Editing a minibinder against a MarR family regulator

The binder covers a mostly helical, strongly acidic surface of its target, a MarR family DNA-binding transcriptional regulator from Actinomycetes. Glutamates and aspartates run along this surface, with small nonpolar patches between them and a few arginines at the margins. The binder, 86 residues long, meets it with its first two helices.

Target sequence: MAADLPAPGVSFLLTQLGTHAAAKFAARVGELDLTPPQVGMLRMIAAKPGLSQQALAGHLGMLPSKVVAFVDELEGRGLVTRTRSSRDRRVHELALTEEGTELLGDVHAVANEHEADFCRALDQDDRTRLKALLERLANSHGLTPGVHPGYRTIR

Starting binder sequence: SDDKLIKKTQRKLQRFIIDAKAEIVRNNKLSDEQYEELKALEDRLKESIKEKVKKLGVKASDKKVTRKIKDEAIDALAEFEKSVKQ

Here is the predicted structure of the unmutated complex.
Amino acid sequence: MAADLPAPGVSFLLTQLGTHAAAKFAARVGELDLTPPQVGMLRMIAAKPGLSQQALAGHLGMLPSKVVAFVDELEGRGLVTRTRSSRDRRVHELALTEEGTELLGDVHAVANEHEADFCRALDQDDRTRLKALLERLANSHGLTPGVHPGYRTIR
Amino acid sequence: SDDKLIKKTQRKLQRFIIDAKAEIVRNNKLSDEQYEELKALEDRLKESIKEKVKKLGVKASDKKVTRKIKDEAIDALAEFEKSVKQ
């Protein structure tokens, strides 16, 4: 008698789908010459103008040296400005440029397309319900809403 | 520089295609074949926009010309959506 493979559980499906979704998203934002961590940085800087570079590292759970390198690249592209704090000259405060704000708009469009494509097998009611269930699970595990988990694995 | 203008314009026009495709996918129950056809159409339109804007050079700032490029691409997506809804 041949044994059937066991039906996958919720946690396995989440791992499988999460890995797939992350790869698709990375490819899409790569067309804008951005990595997913840089997208997260642009979003955070836009949401919190004047955020320090050190605070950004804390919010994203990234090594300060990694944040410095990514911010240097974004500044070199004219997407972010960095100014020294008047209170502590060792601290840099971050803001998006006009070009950075426009590029973030392009990121939003790409993310919206990614969501539509990823969920196309589900109707709107199913999408709404699934989102609510995933948010409940994320909350029960103490995950920060809207923080991409992949940032913590970037070295 | 001309390269920055061209790339910015290409992204701006391609954004309309991206948004239109997302709306078509969201508002229709596409078969797998129809979805693959839409993906192929999107790719062709994005490449066409890229080529047309590159040929414009500094004229990529001319809103009348770039609007025509956008409108032609959007019309192609609208025709696709009509065919799906029939």

Nothing here is measured in a laboratory: every structure and every outcome comes from a computational prediction. Each step edits the working design, meaning the best one so far, and is judged against it. Edited residues always belong to the binder.

1. Gain, loss or no change from Arg26 to His? A predicted loss. In helix 1, Arg26 hydrogen-bonds to the target's Asn112, although it also lies near the like charge of the target's Arg127. The histidine variant has no reliable modelled pose, so its contacts cannot be read. Histidine may be too short to keep the hydrogen bond and too polar to offer much nonpolar contact in exchange. Arg26 stays.

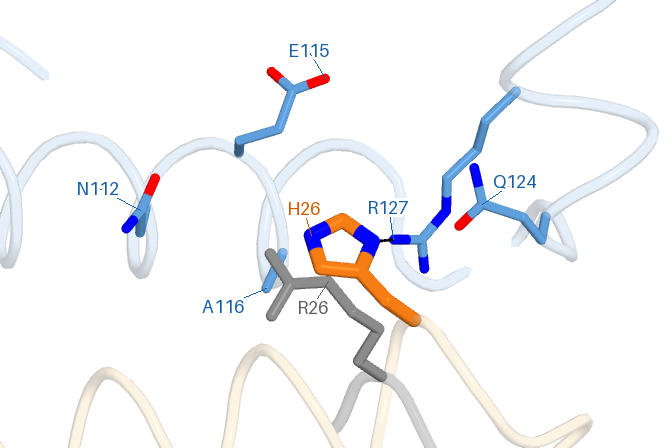
Arg26 to His near the target's Asn112, Glu115, Ala116 and Arg127, with the old side chain gray, the new one orange and target residues blue. Only one of the repeated predictions is pictured each time, with dashes for its possible hydrogen bonds; some don't hold up in repeat predictions, and the text doesn't count them.

2. Does a variant with both Ala22 to Arg and Asp32 to Glu bind less or more avidly than the working design? Far less avidly, the prediction says. Ala22 in helix 1 rests against the target's Glu113, and Asp32 in helix 2 forms a salt bridge with the target's Arg120. The variant finds no dependable placement. Crowding by a long arginine where only a methyl group sat is a plausible cause, but this step alone cannot separate the edits. Neither is kept.

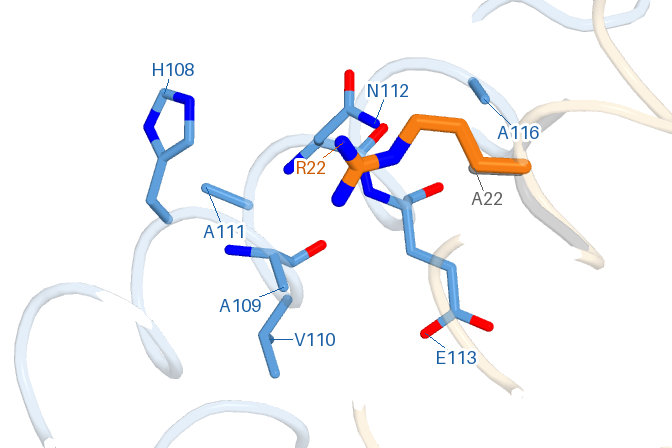
Ala22 to Arg, with the variant laid onto the earlier design's pose, near the target's Ala109, Asn112, Glu113 and Ala116.

3. Are Lys8 to Arg and Asp32 to Glu together likely to strengthen binding? No, they are predicted to be about neutral. Lys8 in helix 1 pairs with the target's Glu99 and Glu102; arginine pairs with Glu98 and Glu102 and also leans on the latter. The binder's Glu32 keeps the salt bridge to the target's Arg120. Both edits preserve charge, and neither is adopted. Since Glu32 is tolerated here, suspicion for step 2 falls mainly on Arg22.

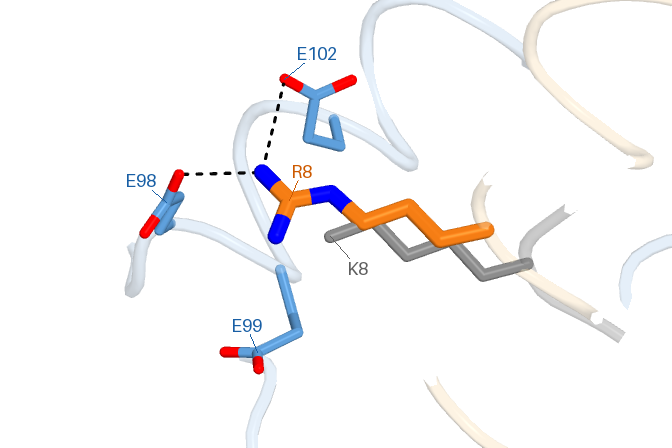
Lys8 to Arg beside the target's Glu98, Glu99 and Glu102.

4. Does Arg11 to Tyr disrupt the binder's association with the target? Yes, the predicted association is severely disrupted. Arg11 in helix 1 only grazes the target's Leu32, Leu103 and Asp106, and the tyrosine variant yields no trustworthy pose. Such light contacts do not explain so large a loss. Perhaps this particular design depends on the positive charge to settle onto an acidic surface. The working design is unchanged.

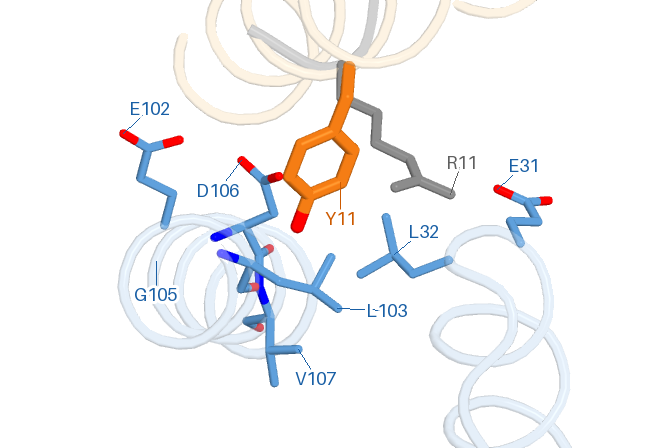
Arg11 to Tyr, with the variant laid onto the earlier design's pose, near the target's Leu32, Leu103 and Asp106.

5. With Lys8 to Arg alone, is binding increased, decreased or unchanged? Essentially unchanged, by prediction. Where lysine bridges to the target's Glu99 and Glu102, arginine bridges only to Glu102 and lies against it. Either positive side chain seems to serve beside this cluster of glutamates, so Lys8 remains for now.

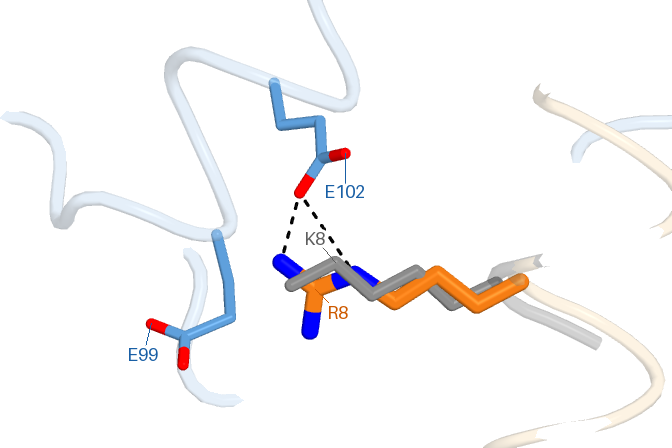
Lys8 to Arg beside the target's Glu99 and Glu102.

6. Is the Tyr35 to Gln variant a weaker or stronger partner for the target? Much weaker, as modelled. From helix 2, Tyr35 hydrogen-bonds to the target's Asp117 and lies against both Asp117 and Arg120. With glutamine, the model cannot place the binder with confidence. Glutamine can form hydrogen bonds too, but it has neither the reach nor the broad flat ring of tyrosine, and the site probably needs that combination. Tyr35 is retained.

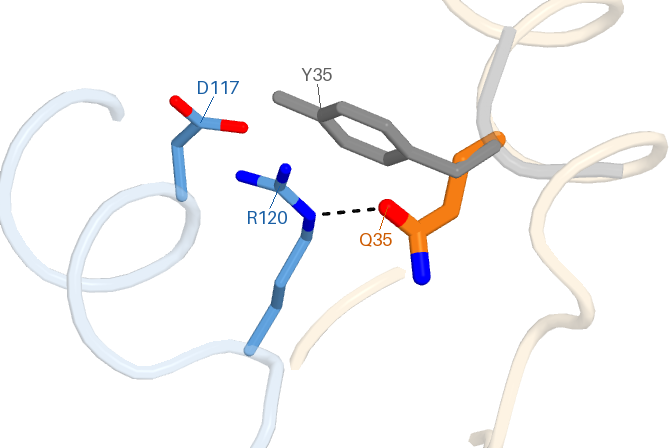
Tyr35 to Gln next to the target's Asp117 and Arg120.

7. Does Ile18 to Ser bring a gain, a loss or no change? A large predicted loss. Ile18, midway along helix 1, covers the target's Ala109, Val110 and Glu113. No convincing pose emerges for the serine variant. A small polar side chain would leave this largely nonpolar patch uncovered, which suggests that the position needs enough hydrocarbon to span it. The edit is dropped.

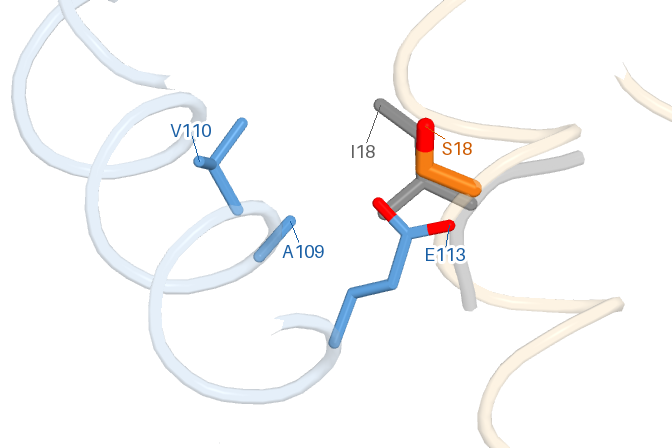
Ile18 to Ser, with the variant laid onto the earlier design's pose, facing the target's Ala109, Val110 and Glu113.

8. With Lys8 to Arg and Ile18 to Arg together, does the binder hold the target less or more avidly? More avidly, according to the model. Arg18 covers the target's Ala109, Val110 and Glu113 as isoleucine did, and adds salt bridges to Glu31 and Glu113. Its hydrocarbon stem suits the patch while its charged tip suits the acidic rim. Arg8 now pairs only with the target's Glu99. Elsewhere, the binder's Arg15 gains a salt bridge to the target's Glu102, and the binder's Asp19 and Ala22 both reach the target's Asn112. Because Lys8 to Arg is neutral alone in step 5, Arg18 is the likely source of the gain. Both edits enter the working design.

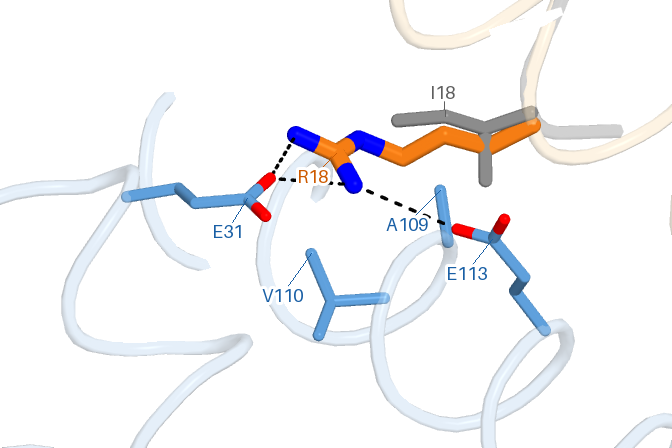
Ile18 to Arg among the target's Glu31, Ala109, Val110 and Glu113.

9. Is Asp19 to Asn likely to strengthen binding? Yes, the prediction is for stronger binding. This helix 1 residue hydrogen-bonds to the target's Asn112 both before and after, so the contacts alone do not account for the gain. A reasonable inference is that the neutral amide keeps the bond while removing a negative charge from in front of an acidic surface. Asn19 is carried forward.

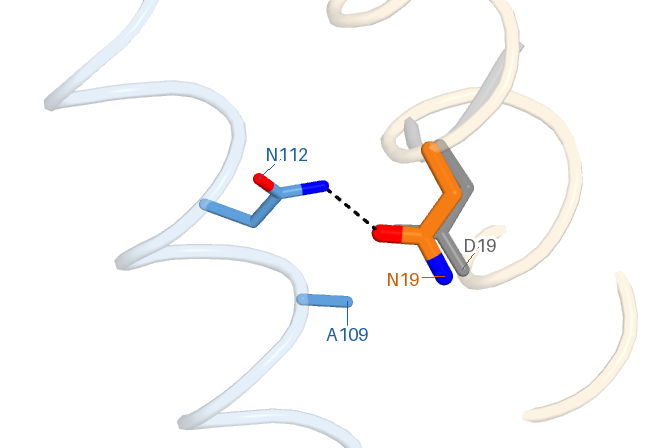
Asp19 to Asn near the target's Ala109 and Asn112.

10. Does Asn19 to Phe disrupt the association? No, the computed association is practically unaffected. The hydrogen bond to the target's Asn112 goes, and the ring instead settles against His108, Ala109 and Asn112. Packing apparently makes up for the lost bond. Two quite different neutral residues thus do equally well, which fits the idea that the charge of aspartate is the drawback here. Asn19 stays.

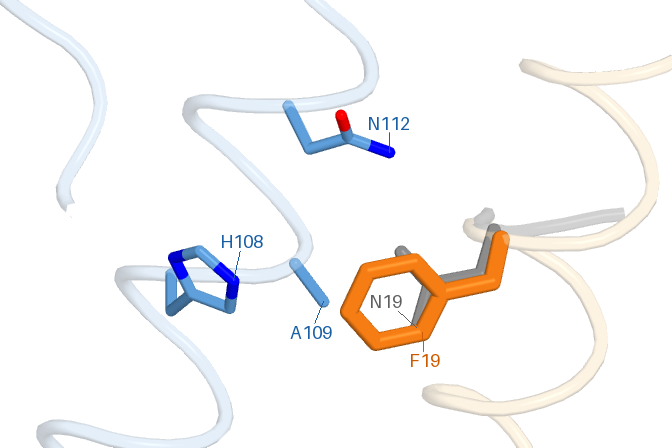
Asn19 to Phe against the target's His108, Ala109 and Asn112.

11. How should the effect of Lys21 to Tyr on binding be classed: increased, decreased or unchanged? Increased, in the model. Lys21 in helix 1 forms salt bridges with the target's Glu113 and Asp117, but sits close to the positive charge of the target's Arg28. Tyrosine lies across Glu113 and Asp117 and hydrogen-bonds to Asp117. The binder's Lys46 picks up a salt bridge to Glu113. In return, the binder's Arg26 loses its hydrogen bond to the Asn112 backbone and its packing on Ala116, and the binder's Tyr35 stops packing against Asp117. Broader contact and relief from repulsion seem to outweigh these losses and the two surrendered salt bridges. Tyr21 joins the working design.

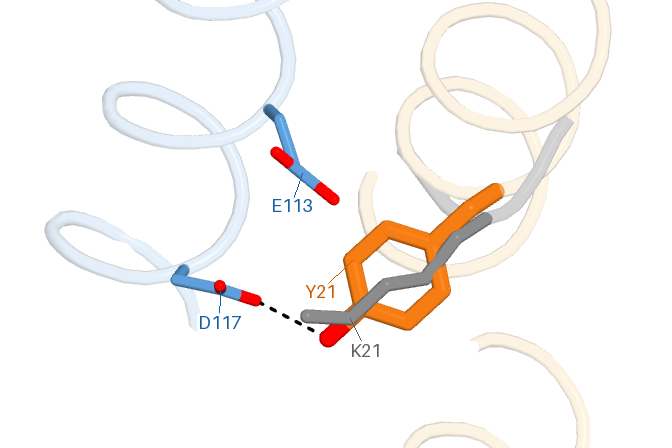
Lys21 to Tyr beside the target's Glu113 and Asp117.

12. Does Glu42 to Lys make the binder a weaker or stronger partner? Stronger, it appears from the prediction. Glu42 in helix 2 sits near the target's Glu113, one negative charge facing another. Lysine turns that repulsion into a salt bridge, and the binder's Arg8 also regains its bridge to the target's Glu102. Lys42 does come near the target's Arg28, but this is presumably the smaller cost. The edit is kept.

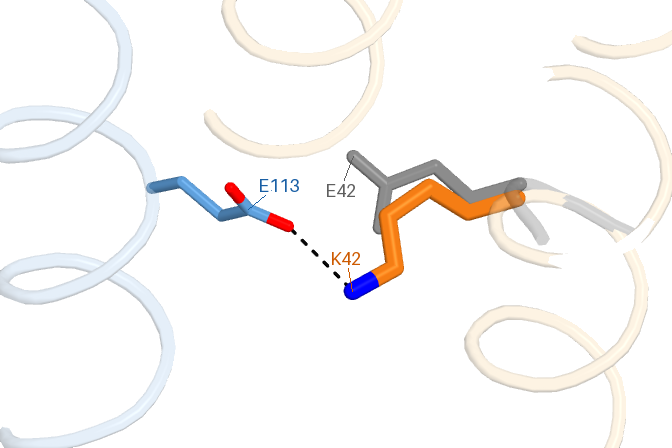
Glu42 to Lys next to the target's Glu113.

13. Gain, loss or no change from Ile49 to Val? No appreciable change is predicted. Neither side chain at this helix 2 position makes lasting contact with the target, so trimming one carbon has little to act on at the interface. Ile49 remains.

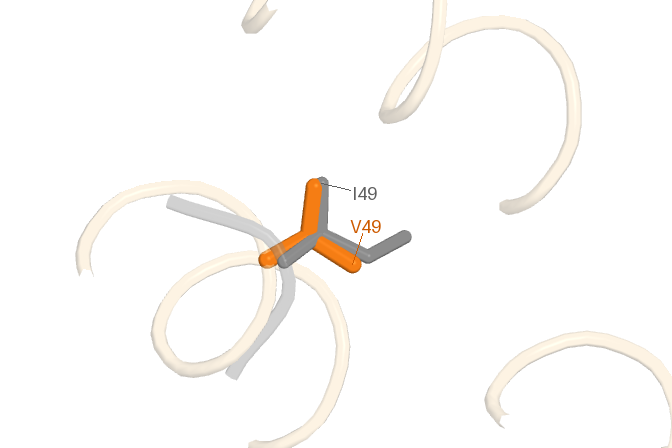
Ile49 to Val, with no target residue close enough to be drawn.

14. Would the Asp3 to Glu variant bind less or more avidly than the working design? About equally avidly, as computed. The position lies at the start of helix 1, keeps its charge and has no stable target contact in either form. The binder's neighbouring Lys4 gains a salt bridge to the target's Glu99, with no evident benefit. The edit is not taken up.

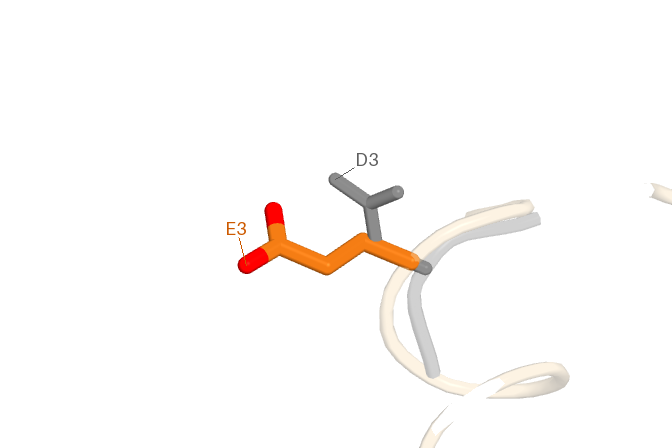
Asp3 to Glu, with no target residue near enough to be shown.

15. Are Arg11 to Tyr, Arg26 to Phe and Lys85 to Arg together likely to strengthen binding? Yes, the model expects so. By now Arg11 lies against the target's Leu32, Leu103 and Asp106, with a salt bridge to Asp106. Tyrosine keeps that packing and hydrogen-bonds to the target's Asp33 and the backbone of Leu32, while the binder's Arg8 takes up a bridge to Asp106. Phe26 trades a hydrogen bond to the target's Asn112 for contact with Glu115, Ala116 and Arg127, offering more nonpolar surface than the histidine of step 1. Position 85, in helix 3, stays clear of the target. The binder's Arg15 also bridges to Glu102 and its Lys42 packs against Glu113, while its Val25 loses contact with Arg120. The two rings are plausible contributors, but no edit can be credited alone. Tyr11 is very costly in step 4, so its effect seems to depend on its surroundings, perhaps on the accompanying edits or the positive charges added since. All three edits are kept.

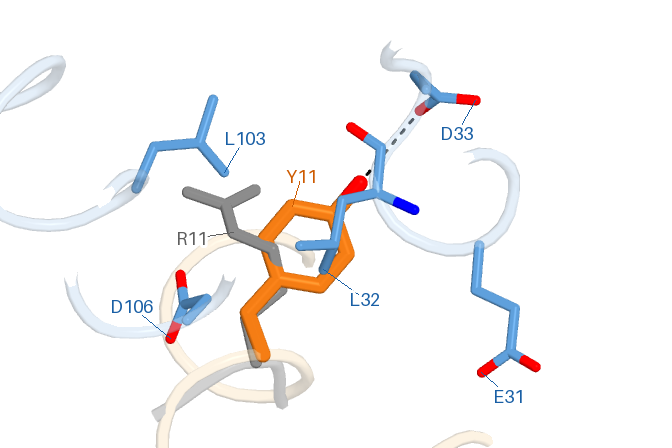
Arg11 to Tyr among the target's Glu31, Leu32, Asp33, Leu103 and Asp106.

The design from step 15 is the best overall, with a confidently modelled interface and a far better predicted outcome than the start. It carries Lys8 to Arg, Arg11 to Tyr, Ile18 to Arg, Asp19 to Asn, Lys21 to Tyr, Arg26 to Phe, Glu42 to Lys and Lys85 to Arg.

Final binder sequence: SDDKLIKRTQYKLQRFIRNAYAEIVFNNKLSDEQYEELKALKDRLKESIKEKVKKLGVKASDKKVTRKIKDEAIDALAEFEKSVRQ

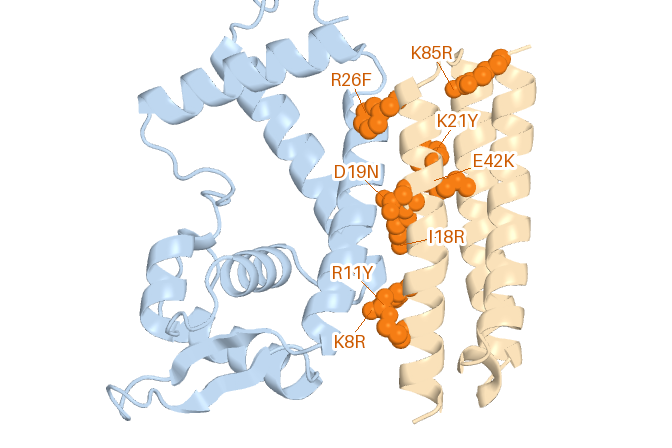
The whole final complex, with the target pale blue, the binder pale orange and the side chains that differ from the start as orange spheres.

For this target, the predictions favor a binder that covers the nonpolar patches and meets the surrounding acids with positive charge. Binder position 18 is best served by arginine, spanning the target's Ala109 and Val110 and reaching Glu31 and Glu113. Lysines at binder positions 42 and 46 also pair with Glu113, while positive side chains at 8 and 15 face the target's Glu102 and Asp106. Tyrosines at binder positions 21 and 35 suit the target's Asp117, and an acidic residue at 32 complements its Arg120. Position 19 prefers a neutral side chain, and 22 is probably best left small. Rings at 11 and 26 fit at the two ends of the interface, though they are supported only in combination.

The predictions argue against negative charge at binder positions 19 and 42, serine at 18, glutamine at 35, histidine at 26, probably arginine at 22, and tyrosine at 11 alone in the starting design. Conservative edits away from the interface offer no predicted benefit.